# Changes to a minibinder against an SgcJ/EcaC family oxidoreductase

The starting design was an 88-residue helical minibinder directed at an SgcJ/EcaC family oxidoreductase from Bradyrhizobium. All structures and binding effects here came from computation rather than measurement.

Target sequence: MSVSIAQAGPKEDAARLVERWSKAFADADLDGIVSLYAPEATMIGTFGKVVMTKPEQIRKYFEATILNSRPNTVALQSAETLLIDERTVVLAGFDTISGVMKDGQPYSSVGRVTFVIAKQGSDWKIVHLHRSPLPKT

Starting binder sequence: MDKEDKRMLKAAIKAIRGEDPIISEQQIYILVLQIERLAEKDPELYEKYKKFIPKIENDEISDEELEEILKDLFKVYGPKKVYEAFVR

The binder's second helix made most of the contacts. Near its start, Ile22 lay among target Met52, Gln57, Lys60 and Tyr61, and Glu25 hydrogen-bonded to the backbone of the target loop from Thr46 to Gly48. Further along, Ile28 and Tyr29 rested on target Phe47, and Ile30 and Leu33 on target Met101. Binder Asp20, Glu36 and Arg37 formed salt bridges with target Lys60, Lys136 and Asp103, respectively.

Each candidate was built on, and compared with, the best design so far, called the template.

## 1. p.Ile22Phe/p.Glu36Ala/p.Ile53Thr

When it came to p.Ile22Phe/p.Glu36Ala/p.Ile53Thr, predicted binding to the target got far worse. No reliable bound arrangement emerged, so the new contacts were unknown. A bulky ring may have fitted poorly in the niche of binder Ile22, while the other changes removed the acid and the isoleucine that had met target Lys136. The three effects could not be separated.

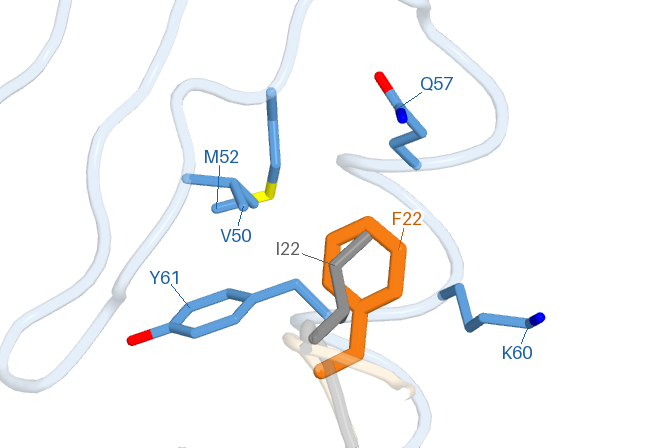
Close-up of p.Ile22Phe near target Met52, Gln57, Lys60 and Tyr61, with the old side chain gray, the new one orange and target residues blue. Dashes in these pictures mark polar contacts in a single prediction; the text follows the consensus of the predictions, so the two can differ.

## 2. p.Ile22Met/p.Pro54Leu

As for p.Ile22Met/p.Pro54Leu, the binder ended up with far weaker predicted binding. Again its placement was too uncertain to read contacts. Methionine kept position 22 hydrophobic but lacked isoleucine's compact, branched shape. Binder Pro54, in the third helix, had no consistent contact with the target, although replacing it could have affected the fold.

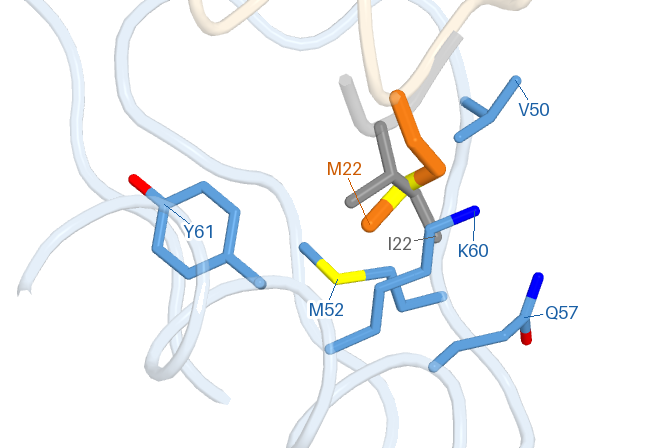
Close-up of p.Ile22Met with target Val50, Met52, Gln57, Lys60 and Tyr61.

## 3. p.Tyr29Phe

In simulations of the complex, the p.Tyr29Phe variant was predicted to bind more favorably than the template. Tyrosine, midway along the second helix, had touched target Phe47 and Ser109. Phenylalanine kept both and also reached Ser69, Met101 and Tyr107. Removing the hydroxyl probably let the ring settle more fully into this largely hydrophobic patch. The candidate became the template.

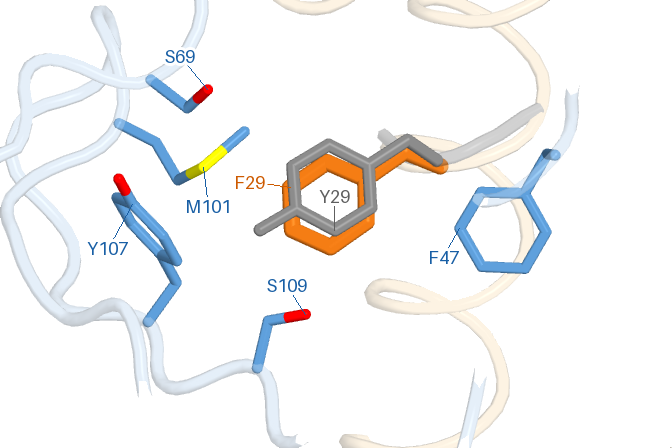
Close-up of p.Tyr29Phe with target Phe47, Ser69, Met101, Tyr107 and Ser109.

## 4. p.Ala85Leu

Our model suggested that p.Ala85Leu had little effect on recognition of the target. Alanine, in the binder's fifth helix, had only grazed target Lys102, whereas leucine reached Met101 and Asp103. Target Met101 also gained contact with binder Ile30 but lost it with Phe29, so the gains and losses may have cancelled. The template was retained.

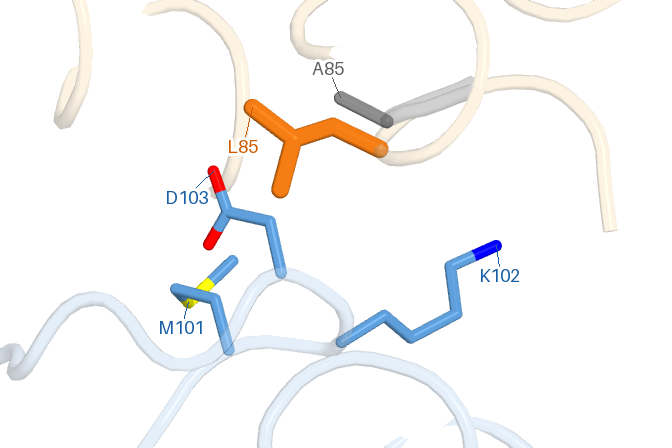
Close-up of p.Ala85Leu with target Met101, Lys102 and Asp103.

## 5. p.Ile22Asp/p.Leu33Tyr/p.Arg88Met

Variant p.Ile22Asp/p.Leu33Tyr/p.Arg88Met had lower predicted affinity than the template. Binder Asp22 only brushed target Met52 and Gln57, and neighboring Ile23 lost target Lys60. Binder Tyr33 stayed on target Met101 and added a hydrogen bond to Asp103, while position 88 remained peripheral. A short, charged side chain in the hydrophobic niche at 22 seemed the likeliest cost, though it was not tested alone.

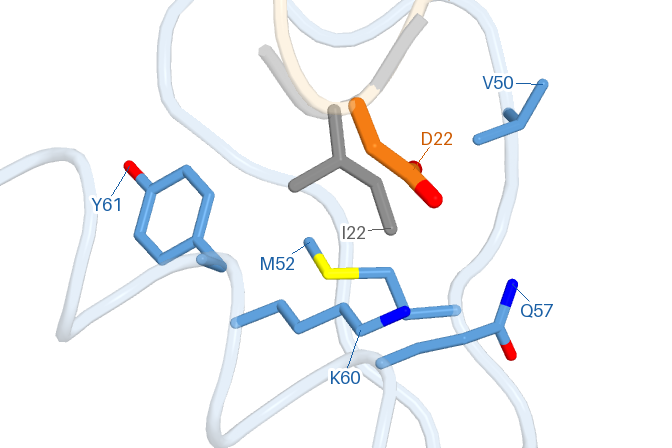
Close-up of p.Ile22Asp with target Val50, Met52, Gln57, Lys60 and Tyr61.

## 6. p.Ile28Arg/p.Glu57Gln/p.Ala85Leu

Given p.Ile28Arg/p.Glu57Gln/p.Ala85Leu, predicted binding to the target rose sharply. Like isoleucine, binder Arg28 lay against target Phe47, but it also hydrogen-bonded to that residue's backbone, and binder Val32 joined the packing. Binder Gln57, in the third helix, stayed on Phe47 but lost a backbone hydrogen bond to target Lys49. Binder Leu85 again reached target Met101 and Asp103.

Since Leu85 alone had been neutral, the gain probably involved position 28, position 57 or both. All three changes entered the template.

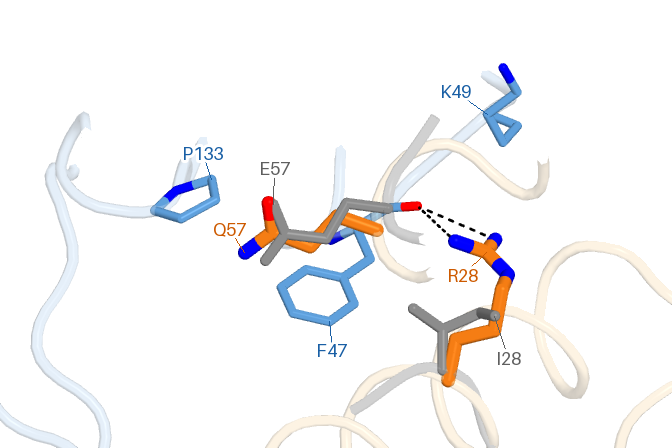
Close-up of p.Ile28Arg/p.Glu57Gln with target Phe47, Lys49 and Pro133.

## 7. p.Arg88Asn

When it came to p.Arg88Asn, predicted binding stayed about where it was. Both side chains at the binder's C-terminus made only glancing contact with target Lys102. Neither length nor positive charge seemed to matter much at this edge, and the template kept arginine.

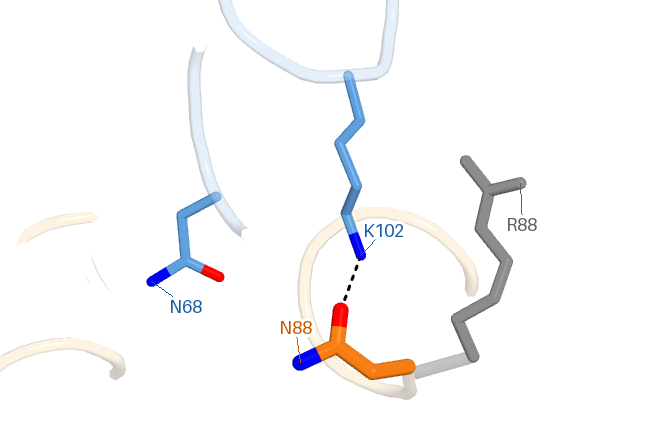
Close-up of p.Arg88Asn with target Asn68 and Lys102.

## 8. p.Ile30His/p.Gln34Tyr/p.Val87Trp

As for p.Ile30His/p.Gln34Tyr/p.Val87Trp, the binder was predicted to bind worse. Binder His30 kept target Asn68 and Met101 and added a hydrogen bond to Ser69. Binder Tyr34 reached Met101, where glutamine had skimmed Asp103, and Trp87 remained marginal near target Lys102. However, binder Phe29 lost target Tyr107, and Leu85 lost target Asp103. The added rings may have disturbed existing packing, and none was kept.

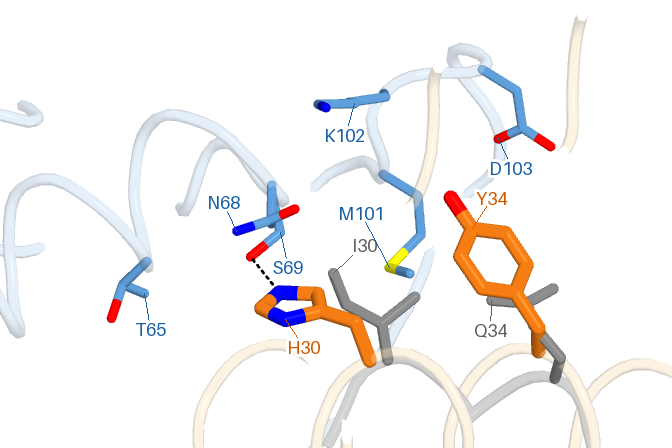
Close-up of p.Ile30His/p.Gln34Tyr with target Asn68, Ser69, Met101 and Asp103.

## 9. p.Asp20Gln

In simulations, the p.Asp20Gln variant was predicted to bind far less favorably than the template. In the loop before the second helix, the salt bridge to target Lys60 became an ordinary hydrogen bond. Contacts shifted elsewhere, including a new salt bridge from binder Asp59 to target Lys49, without making up the loss. This single change suggested that a short acid was important here, probably for its charge and perhaps also for capping the helix.

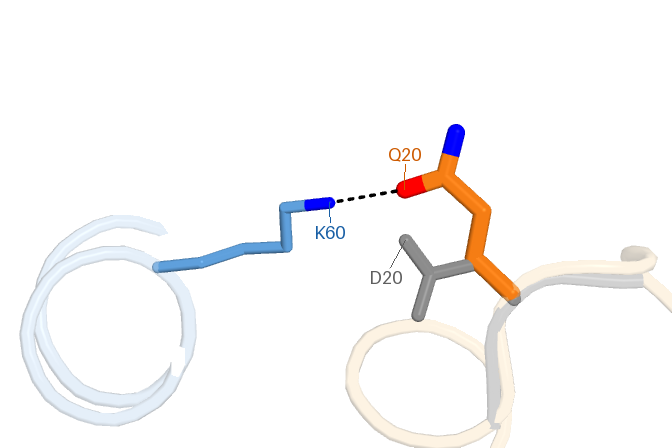
Close-up of p.Asp20Gln with target Lys60.

## 10. p.Glu25Gln/p.Phe29His

Our model suggested that p.Glu25Gln/p.Phe29His hindered recognition of the target. Binder Glu25 had hydrogen-bonded to the backbone of target Thr46, Phe47 and Gly48, whereas glutamine held only Gly48. A carboxylate accepts hydrogen bonds through both oxygens, which suits a loop presenting backbone NH groups. Binder His29 hydrogen-bonded to target Ser109 but lost Tyr107. Either change could have caused the decline.

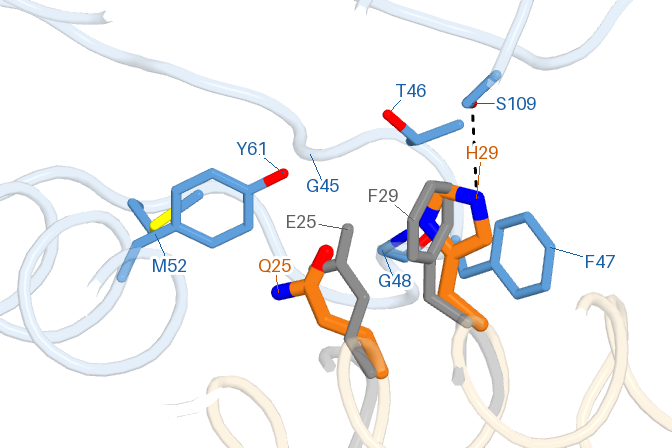
Close-up of p.Glu25Gln/p.Phe29His with target Gly45, Thr46, Phe47, Gly48, Tyr61 and Ser109.

## 11. p.Arg28Met

Variant p.Arg28Met showed lower predicted affinity than the template. Methionine, though long and flexible, could not replace arginine's hydrogen bond to the backbone of target Phe47, and it made only faint contact with Phe47 and Lys49. Binder Asn58 also lost its backbone hydrogen bond to Lys49. This supported a contribution from Arg28 itself in candidate 6, and arginine stayed.

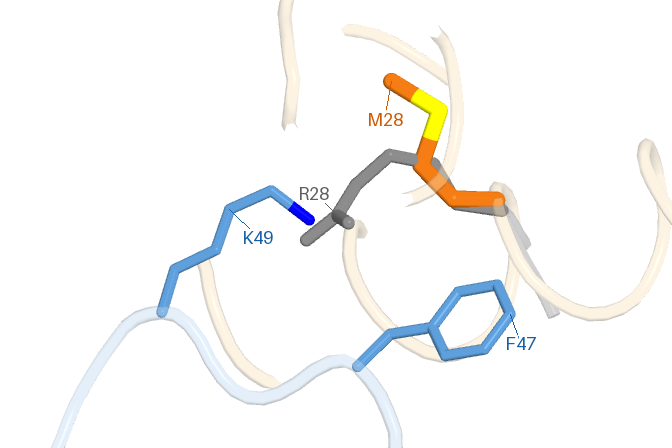
Close-up of p.Arg28Met with target Phe47 and Lys49.

## 12. p.Pro21Ile/p.Ile22Val/p.Leu33Gln

Given p.Pro21Ile/p.Ile22Val/p.Leu33Gln, predicted binding dropped steeply. Binder Ile21 still touched target Val50, but the smaller Val22 lost target Met52 and Gln57, keeping Lys60 and Tyr61. Binder Gln33 retained target Met101 and Tyr107, now facing them with a polar amide, and Gln26 lost its hydrogen bond to the backbone of target Tyr61. Poorer hydrophobic packing at both ends of the helix was a plausible cause, as was losing the proline at its start.

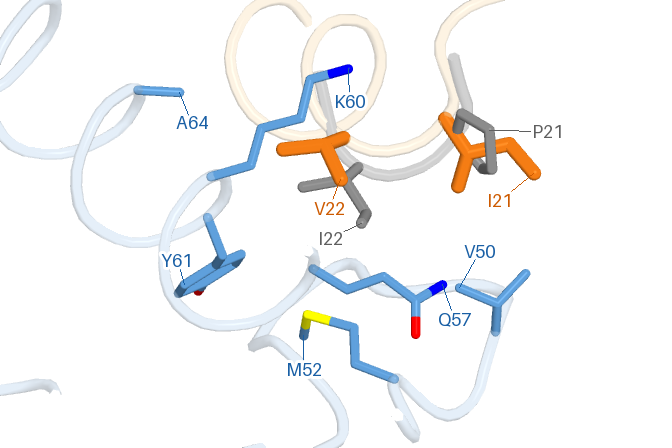
Close-up of p.Pro21Ile/p.Ile22Val with target Val50, Met52, Gln57, Lys60 and Tyr61.

## 13. p.Arg37Thr

When it came to p.Arg37Thr, predicted binding hardly moved. Threonine, late in the second helix, still touched target Gln105 but gave up both the hydrogen bond to its backbone and the salt bridge to Asp103. Unlike the bridge at binder Asp20, this one appeared dispensable, perhaps because new packing, such as binder Tyr77 against target Gln105, compensated. The template was unchanged.

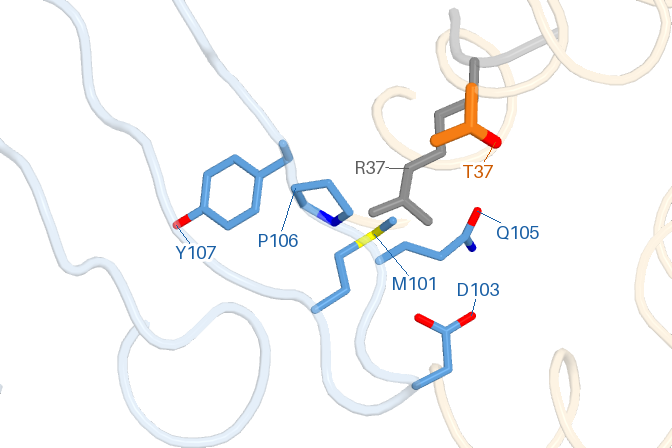
Close-up of p.Arg37Thr with target Met101, Asp103, Gln105 and Tyr107.

## 14. p.Asp59Glu/p.Arg88Gln

As for p.Asp59Glu/p.Arg88Gln, the binder was expected to bind about as well as before. The longer acid at loop position 59 still only skirted target Lys49. Binder Gln88 gained a hydrogen bond to target Asn68, but at an exposed terminus such a bond may be worth little more than one to water. Neither change was adopted.

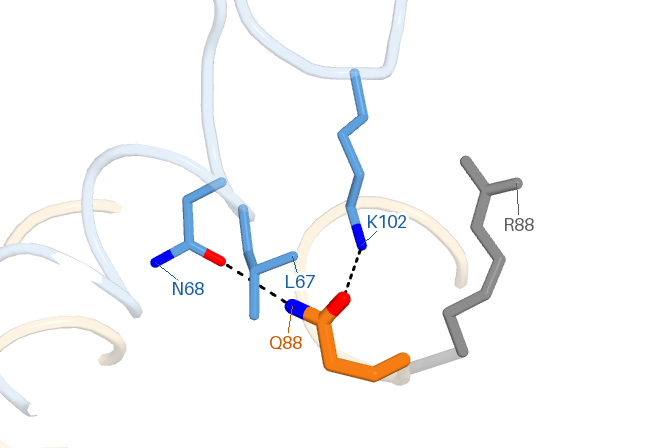
Close-up of p.Arg88Gln with target Leu67, Asn68 and Lys102.

## 15. p.Arg28Ile/p.Phe29Tyr/p.Gln57Glu

In simulations, the p.Arg28Ile/p.Phe29Tyr/p.Gln57Glu variant was predicted to bind far less favorably than the template. These changes restored three starting residues. Binder Ile28 could not hydrogen-bond to the backbone of target Phe47, and Tyr29 lost target Tyr107 while bonding to Ser109. Binder Glu57 regained its backbone hydrogen bond to target Lys49. The result agreed with candidates 3 and 11, but left the role of position 57 unresolved.

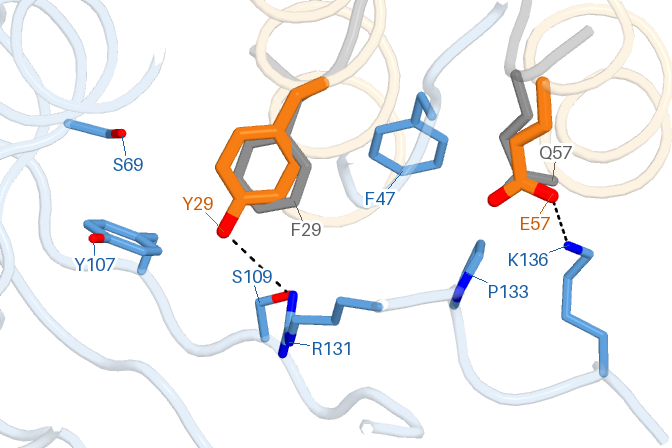
Close-up of p.Phe29Tyr/p.Gln57Glu with target Phe47, Ser69, Tyr107 and Ser109.

## 16. p.Ile30Met/p.Glu84Met

Our model suggested that p.Ile30Met/p.Glu84Met enhanced recognition of the target. Binder Met30 touched target Asn68 and Met101, as isoleucine had. In the fifth helix, Met84 kept the backbone hydrogen bond to target Lys102 and added packing against that residue. Binder Arg37 reached target Met101, and Lys81 reached target Asp103. Flexible hydrophobic side chains may have fitted this region more closely, though neither change was tested alone. The candidate became the template.

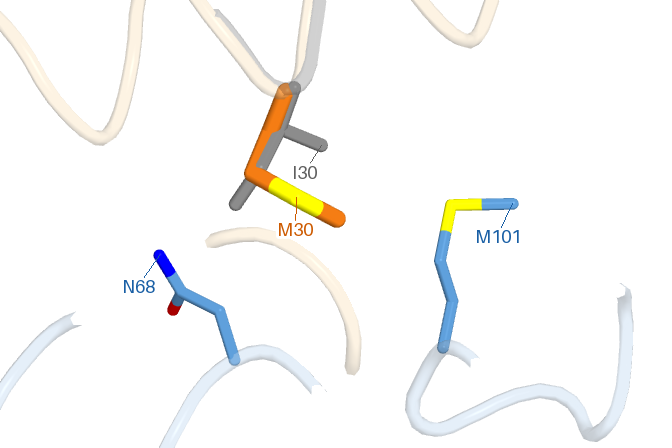
Close-up of p.Ile30Met with target Asn68 and Met101.

## 17. p.Gln26His/p.Phe29Gln/p.Arg88Ser

Variant p.Gln26His/p.Phe29Gln/p.Arg88Ser had lower predicted affinity than the template. Binder His26 lay against target Ala64, Thr65 and Asn68 without glutamine's hydrogen bonds to Thr65 and the Tyr61 backbone. Binder Gln29 kept only target Phe47, losing Tyr107 and Ser109. Binder Ser88 gave up target Leu67 and Asn68, but earlier tolerance at that position made 26 and 29 the likelier causes.

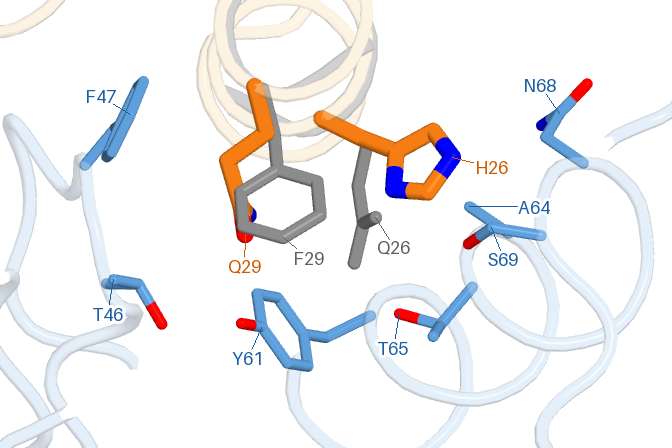
Close-up of p.Gln26His/p.Phe29Gln with target Phe47, Tyr61, Ala64, Thr65 and Asn68.

## The final design and what the predictions favored

Candidate 16 was the best overall, carrying p.Ile28Arg/p.Tyr29Phe/p.Ile30Met/p.Glu57Gln/p.Glu84Met/p.Ala85Leu. Its interface was modelled with confidence, and its predicted binding was far better than that of the starting design.

Final binder sequence: MDKEDKRMLKAAIKAIRGEDPIISEQQRFMLVLQIERLAEKDPELYEKYKKFIPKIQNDEISDEELEEILKDLFKVYGPKKVYMLFVR

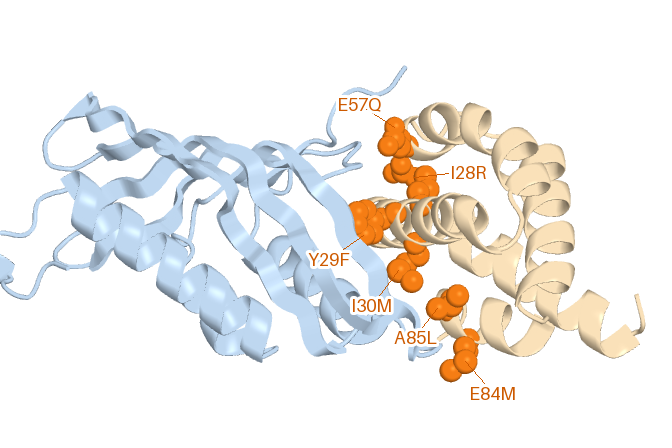
The whole final complex, with the target pale blue, the binder pale orange and side chains that differ from the start as orange spheres.

The predictions favored an interface carried by the binder's second helix and the loop before it. Single changes gave the clearest evidence: aspartate at 20 to pair with target Lys60, arginine at 28 to lie on target Phe47 and bond to its backbone, and phenylalanine at 29 to span target Phe47 and Tyr107.

Grouped changes gave more tentative support to isoleucine at 22 between target Met52 and Tyr61, glutamate at 25 for the target loop backbone, glutamine at 26 for target Tyr61 and Thr65, and leucine at 33 against target Met101 and Tyr107. Methionines at 30 and 84 were favored as a pair near target Met101 and Lys102. Binder positions 37, 59, 85 and 88 tolerated substitution.

The predictions argued against neutralizing binder Asp20 or Glu25, reshaping Ile22, putting purely hydrophobic side chains at 28 or polar ones at 29, and adding several rings near target Met101. They favored keeping the hydrogen bonds to the target's Phe47 loop and close hydrophobic packing beside it over adding contacts at the rim.